Designing a minibinder for an Hpt domain-containing protein from Clostridium scindens

The target, possibly a single domain of this protein: MSVQEFYESIGVNYTDVLRRLGSEKFIEKYLKKMLDDGNYDILRQAVEKGDFPEAFRASHTLKGICLNLGLSTLSESSSMLTEELRDDPDGKKVRELFAKVEDDYKNITEGIRNILL

The starting binder, 68 residues long: LWRRIRRMNRRQLRRLLRRLLRRLGRAARPIRRFYEESRRNGRSEREALQDAIYFAIFVLNSDEEAAQ

In silico complex, binder last:
């Protein structure tokens, strides 16, 4: 699967991402880095433990990375989770929003692996 | 550093972003473009700075190729 096909699969115009990030080589490098990034695992464990201040930090970081890489599905779900975690989070809603983040993360990382194969 | 970014005012965030961009070399350009686009699209300066900083740190934490 090409990088362009990956972005199309998540509804993103690849020409816009390429213009902003400068080269396909740069894009591929940092998409690959997403597979090694620890913020998702930190977020998952923090939600599991009920450590919502730590979950907020990880979710906010993940959102920022996804926005920059044009990973619109995951940036949207992580943004919703970030806002719930910001002030006085409701544990049931946090788990519901995290489930969306988890689904988007699995879809994104599967797509990235298909580029690299 | 992550907890501190949440508490920084806009002046501190601008200083941090400038410092990170100096370390990034050629990788700084995409991050400046992202920040500028965010502001043109009506996002607050604070949000645009924080998101750019998070990505800059993500890039700096990658391998040596990002620093070249």
């Amino acid at each position: 699967m090409s990088v362009q096909e990956f972005y199309e699969s998540i509804g993103v115009n690849y020409t816009d991402v390429l213009r902003r990030l400068g080269s396909e080589k740069f894009i591929e490098k940092y998409l690959k880095k997403m597979l090694d990034d620890g913020n998702y695992d930190i977020l998952r464990q923090a939600v599991e433990k009920g450590d919502f201040p730590e979950a907020f930090r990880a979710s906010h970081t993940l959102k920022g990375i996804c926005l920059n890489l044009g990973l619109s599905t995951l940036s949207e779900s992580s943004s919703m989770l970030t806002e719930e975690l910001r002030d006085d989070p409701d544990g049931k809603k946090v788990r519901e929003l995290f489930a969306k983040v988890e689904d988007d993360y699995k879809n994104i990382t599967e797509g990235i692996r298909n580029i690299l194969l | 550093l992550w907890r501190r970014i949440r508490r920084m005012n806009r002046r501190q965030l601008r200083r941090l972003l400038r410092r990170l961009l100096r370390r990034l070399g050629r990788a700084a350009r995409p991050i400046r473009r992202f920040y500028e686009e965010s502001r043109r699209n009506g996002r607050s300066e604070r949000e645009a700075l924080q998101d750019a900083i998070y990505f800059a740190i993500f890039v700096l934490n990658s391998d040596e190729e990002a620093a070249q």

The target's site is mostly helical. Leu21, Phe26, Tyr30, Ile65 and Leu67 offer hydrophobic surface, alongside basic residues such as Arg20, Arg57 and Lys63. The binder meets it mainly with helices 1, 3 and 4.

Every edit is to the binder, and each variant is built from and compared with the reference, the best design so far. All structures, gains, losses and ties are computed estimates rather than measurements.

Q: Pro30, in helix 3, rests against target Leu21 and Phe26. Is binding gained or reduced with Pro30Ala?

A: Neither; predicted binding is about unchanged. Alanine reaches the same residues, so the proline ring seems dispensable here. The reference keeps Pro30.

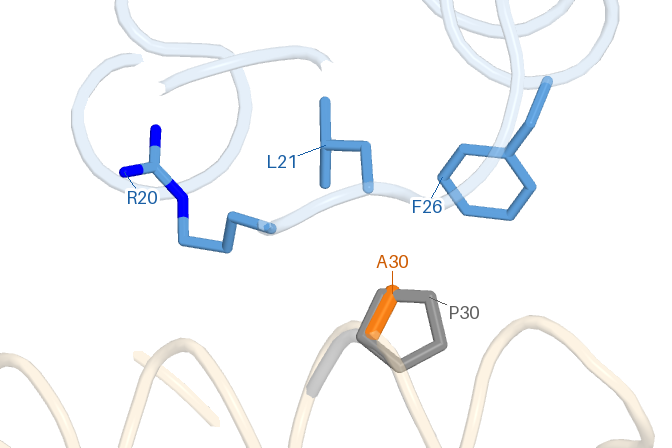
Pro30Ala, with the old side chain gray, the new one orange, and target Arg20, Leu21 and Phe26 blue. Dashes in these pictures mark polar contacts in a single prediction; a bond that most other predictions lack is treated as absent in the text.

Q: In helix 4, Asp51 forms a salt bridge with target Lys63, Tyr54 touches target His60 and Thr61, and Val59 meets target Tyr30. Does the Asp51Tyr, Tyr54Leu, Val59Ile variant hold on more tightly?

A: Seemingly yes, by prediction, and it becomes the reference. Tyr51 lies along target His60, Lys63, Gly64 and Leu67, hydrogen bonding to the first two. Leu54 still touches target Thr61, and Ile59 target Tyr30. A broad ring with a polar tip may outweigh the lost salt bridge, but the edits' effects cannot be separated.

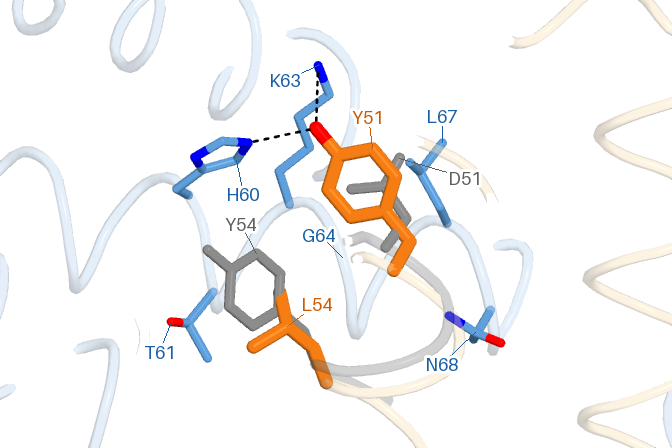
Asp51Tyr and Tyr54Leu beside target His60, Thr61, Lys63 and Leu67.

Q: Arg3 sits against the like-charged target Arg57, Pro30 against target Leu21 and Phe26, and Tyr51 along the helix bearing target Lys63. What is the expected outcome of Arg3Asn, Pro30Leu and Tyr51Ala?

A: Probably greatly diminished binding, with no reliable placement of the binder. Losing the tyrosine ring is a plausible cause, though either other edit could contribute.

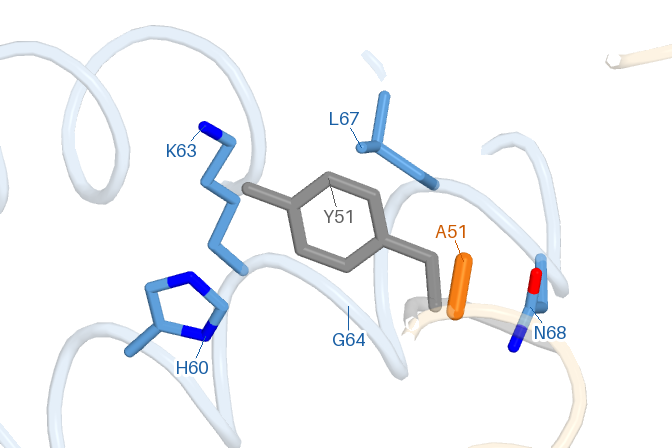
Tyr51Ala beside target His60, Lys63 and Leu67.

Q: Phe34 touches target Arg20, Leu67 and Asn68, Glu37 pairs with that arginine, and Phe58 nestles among target Tyr30, Lys33, Asp37 and Ile65. If the Phe34Leu, Glu37Tyr, Phe58Leu variant were made, would it lose grip?

A: Yes, its predicted grip would loosen sharply, and its position is uncertain. Giving up aromatic rings and a charge pair together may remove too much support.

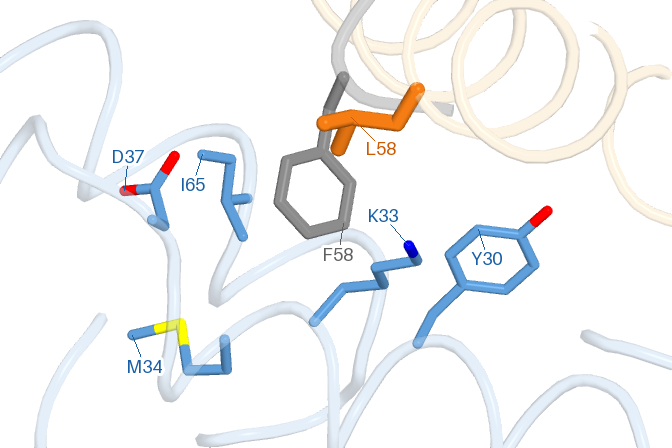
Phe58Leu among target Tyr30, Lys33, Met34 and Ile65.

Q: Leu1 has no lasting contact with the target. Is binding gained or reduced with Leu1Met?

A: Gained, by a large predicted margin, and Met1 joins the reference. It makes no lasting contact either, so the contacts leave this unexplained.

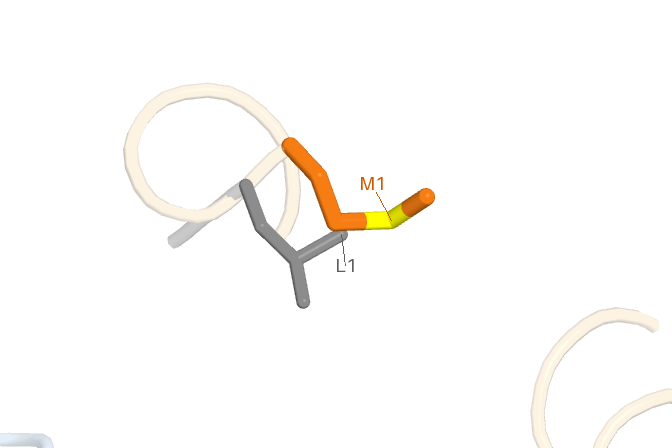
Leu1Met, with no target residue near enough to draw.

Q: Arg33, in helix 3, leans on target Arg20 and hydrogen bonds to its backbone. Does the Arg33Met variant hold on more tightly?

A: Seemingly not; its modelled grip loosens greatly. Methionine still touches target Arg20, but its side chain cannot donate the hydrogen bond, which likely explains the drop. Binder Leu54 also loses contact with target Thr61.

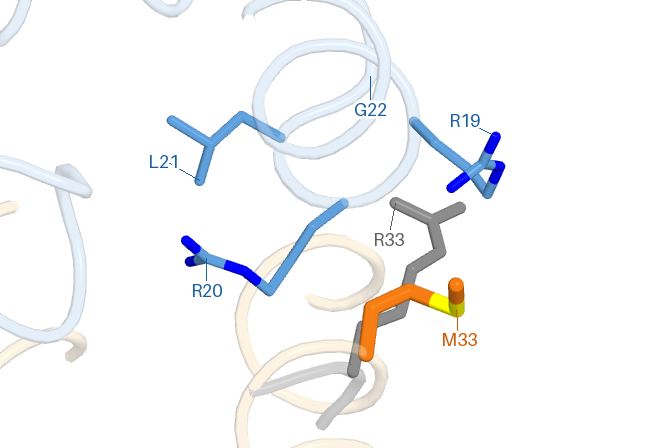
Arg33Met beside target Arg19, Arg20, Leu21 and Gly22.

Q: Arg6, in helix 1, engages target Phe56, Arg86 and Asp87. Pro30 meets target Leu21 and Phe26, and Phe58 the patch around target Tyr30 and Met34. What should we expect from Arg6Lys, Pro30Ala and Phe58Thr?

A: Probably much weaker binding, with no dependable bound structure predicted. Pro30Ala alone is neutral in the starting design, so suspicion falls on the other edits, especially small, polar threonine replacing a large ring.

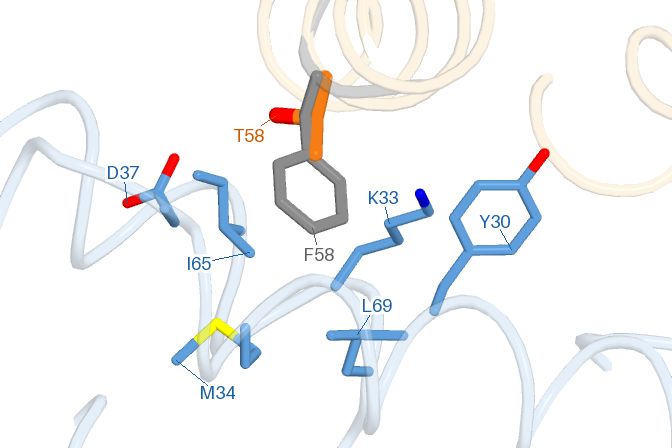
Phe58Thr, laid onto the earlier design's pose, near target Tyr30, Met34 and Ile65.

Q: Ile59 touches target Phe26 and Tyr30. Would the Ile59Phe variant lose grip?

A: Yes, its computed grip would loosen severely, leaving its contacts uncertain. The space beside those target rings may be too tight for another.

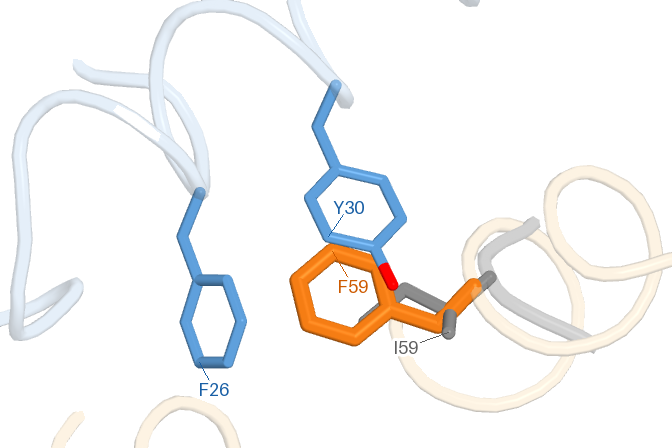
Ile59Phe beside target Phe26 and Tyr30.

Q: Pro30 contacts target Leu21 and Phe26, Leu54 target His60 and Thr61, and Phe58 the target's Tyr30 patch. Is binding gained or reduced with Pro30Phe, Leu54Tyr and Phe58Ile?

A: Heavily reduced in the prediction, which cannot place the binder securely. The starting design accommodates Tyr54, so crowding at binder position 30 or the missing ring at 58 seems likelier to blame.

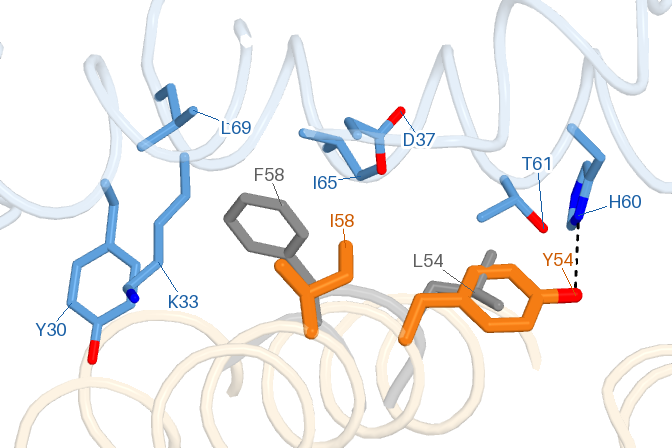
Phe58Ile and Leu54Tyr near target Tyr30, His60, Thr61 and Ile65.

Q: Trp2 only grazes target Arg57. Arg6 touches target Phe56, pairs with Asp87 and bonds to the backbone of the like-charged Arg86. Ile59 meets target Phe26 and Tyr30. Does the Trp2Gln, Arg6Leu, Ile59Val variant hold on more tightly?

A: Seemingly yes; the predicted gain is large, and all three edits enter the reference. Gln2 hydrogen bonds to target Asn39 and Thr61, while Leu6 settles against target Phe56, Arg57 and His60. Val59 retains target Tyr30, and binder Phe55 regains target Ile65. Helix 1 plausibly benefits from new hydrogen bonds and less positive charge near the target's arginines, though no edit is tested alone.

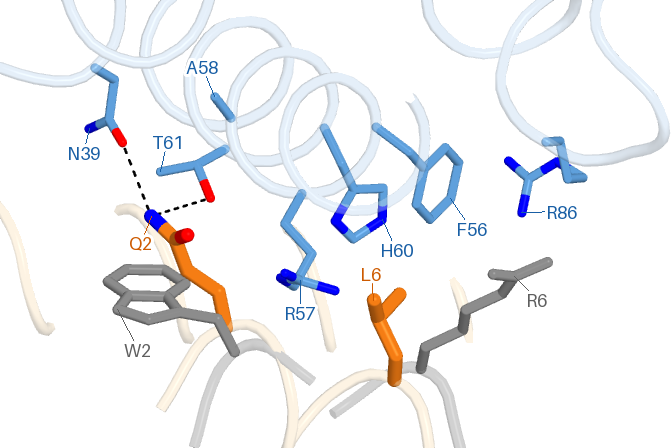
Trp2Gln and Arg6Leu near target Asn39, Phe56, Arg57 and Thr61.

Q: Arg26, in helix 3, makes no consistent target contact. What is the expected outcome of Arg26Glu?

A: Probably unchanged binding. Glutamate finds no steady partner in the model either, which may be why reversing the charge matters little. The reference keeps Arg26.

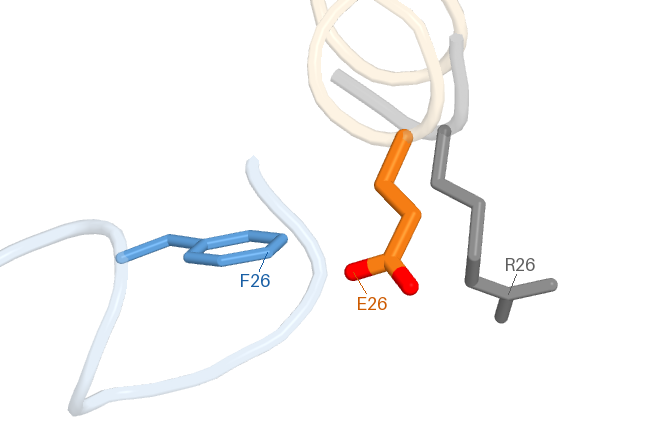
Arg26Glu with target Phe26.

Q: Pro30 touches target Leu21 and Phe26, Phe34 touches target Leu67 and Asn68, and Glu64 has no regular target partner. Would a Pro30Ala, Phe34Tyr, Glu64Arg variant lose grip?

A: Yes, its predicted grip would loosen. Ala30 keeps proline's contacts, Tyr34 adds target Arg20, and Arg64 stays unengaged. Binder Ala27 gains target Phe26 while binder Phe55 loses it, perhaps reflecting a less favorable fit.

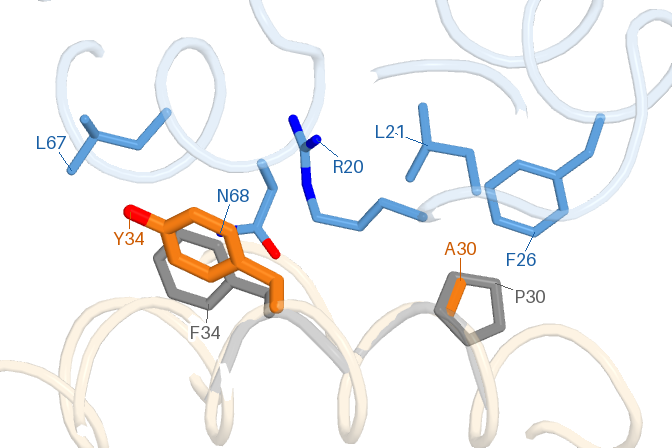
Phe34Tyr and Pro30Ala near target Arg20, Phe26 and Leu67.

Q: Take Phe34 by itself, against target Leu67 and Asn68. Is binding gained or reduced with Phe34Tyr?

A: Reduced, by prediction, although tyrosine keeps those contacts and adds target Arg20. Its hydroxyl may shed water without earning a hydrogen bond in return.

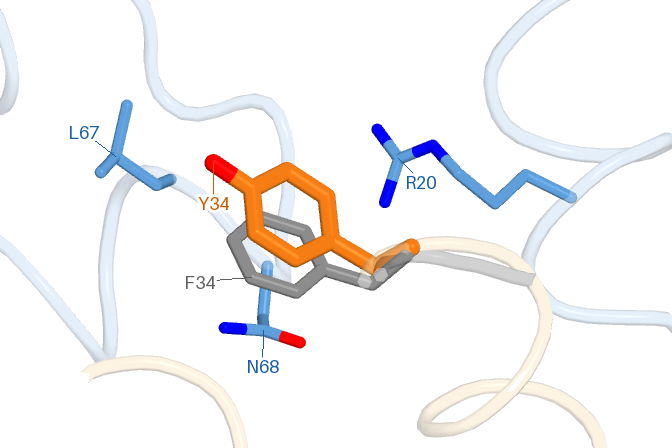
Phe34Tyr beside target Arg20, Leu67 and Asn68.

Q: Ala27 brushes target Phe26, Phe34 meets target Leu67 and Asn68, and Ala66 lacks a stable target contact. Does the Ala27Val, Phe34Tyr, Ala66Val variant hold on more tightly?

A: Seemingly not; its modelled grip loosens. Val27 makes fuller contact with target Phe26, and Val66 remains unengaged. Tyr34 again reaches target Arg20 and could account for the loss by itself.

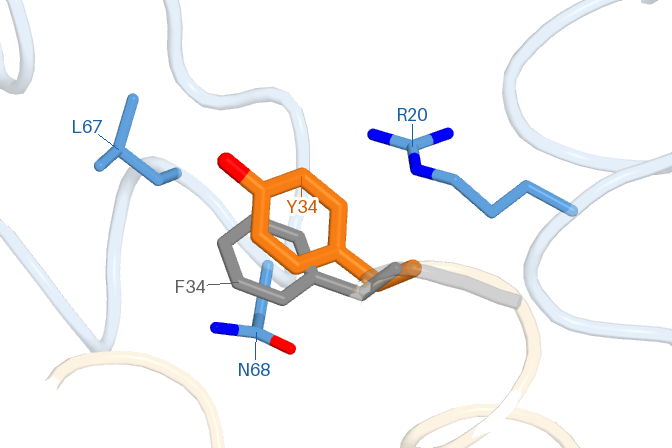
Phe34Tyr with target Arg20, Leu67 and Asn68.

Q: Arg26 has no steady target partner, Pro30 meets target Leu21 and Phe26, and Phe34 target Leu67 and Asn68. What is the expected outcome of Arg26Glu, Pro30Ala and Phe34Tyr?

A: Probably greatly diminished binding, a larger predicted loss than with Phe34Tyr alone. Tyr34 adds target Arg20 and binder Ala27 adds target Phe26, which hardly explains the size of the drop. Edits that look neutral singly may carry a cost in combination.

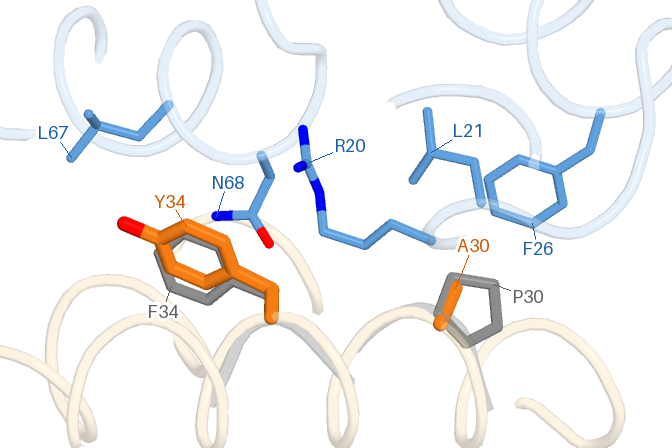
Phe34Tyr and Pro30Ala near target Arg20, Leu21, Phe26 and Asn68.

Q: Arg33 bonds to the backbone of target Arg20, the binder's loop residue Arg43 lies near target Lys63, and Phe58 covers the target's Tyr30 patch. Would an Arg33Gln, Arg43Leu, Phe58Ile variant lose grip?

A: Yes, its computed grip would loosen drastically. Gln33 only skims target Arg20, Ile58 retains only target Tyr30, and binder Leu54, Phe55 and Ser62 each lose contact area. Leu43 ends a like-charge encounter, but any relief is apparently outweighed.

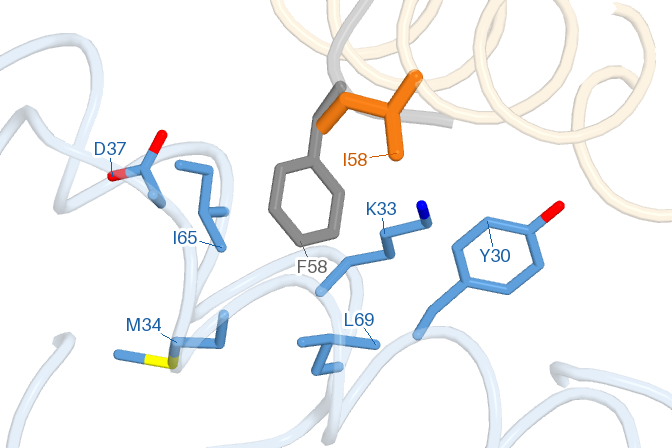
Phe58Ile among target Tyr30, Lys33, Met34 and Ile65.

Q: Phe34 rests on target Leu67 and Asn68, Ala52 just reaches that asparagine, and Val59 touches target Tyr30. Is binding gained or reduced with Phe34Arg, Ala52Gly and Val59Phe?

A: Greatly reduced in the prediction, with no trustworthy bound arrangement. Phe59 may be enough, given its earlier effect alone. Arginine also brings charge to a hydrophobic contact, and glycine may destabilize helix 4.

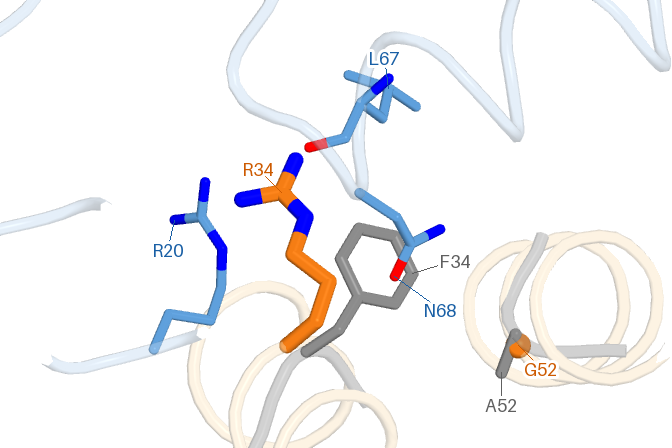
Phe34Arg and Ala52Gly near target Arg20, Leu67 and Asn68.

The best design overall carries Leu1Met, Trp2Gln, Arg6Leu, Asp51Tyr and Tyr54Leu, with position 59 back at valine. Its interface is modelled with confidence, and its predicted binding is far better than at the start.

Its sequence: MQRRILRMNRRQLRRLLRRLLRRLGRAARPIRRFYEESRRNGRSEREALQYAILFAIFVLNSDEEAAQ

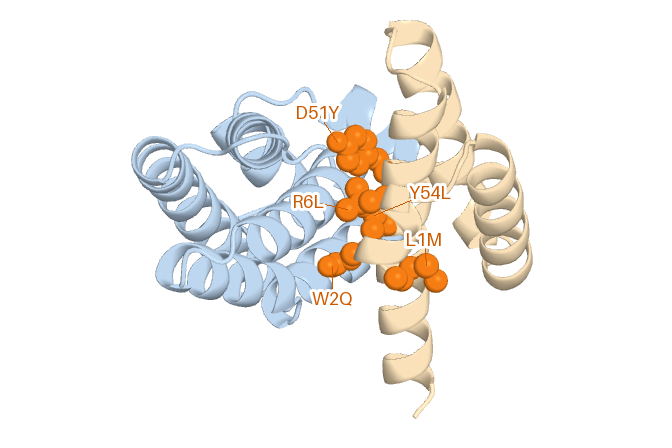
The final complex, with the target pale blue, the binder pale orange, and side chains that differ from the start as orange spheres.

What, then, does this target want? In binder helix 4, the predictions favor aromatic rings: Tyr51 along target His60 and Lys63, and Phe58 against target Tyr30, Met34 and Ile65. In helix 1, they favor hydrogen-bonding Gln2 and hydrophobic Leu6. All these preferences come from grouped edits, while binder Phe55, central to the interface, is never varied. Single edits support the binder's Arg33 as a donor to the target backbone, an unhydroxylated Phe34 and, for unclear reasons, Met1.

The predictions also favor a modest aliphatic side chain, valine or isoleucine, at binder position 59. They argue against phenylalanine there, against tyrosine at 34, against losing the hydrogen bond at 33 and, less directly, against anything smaller than phenylalanine at 58.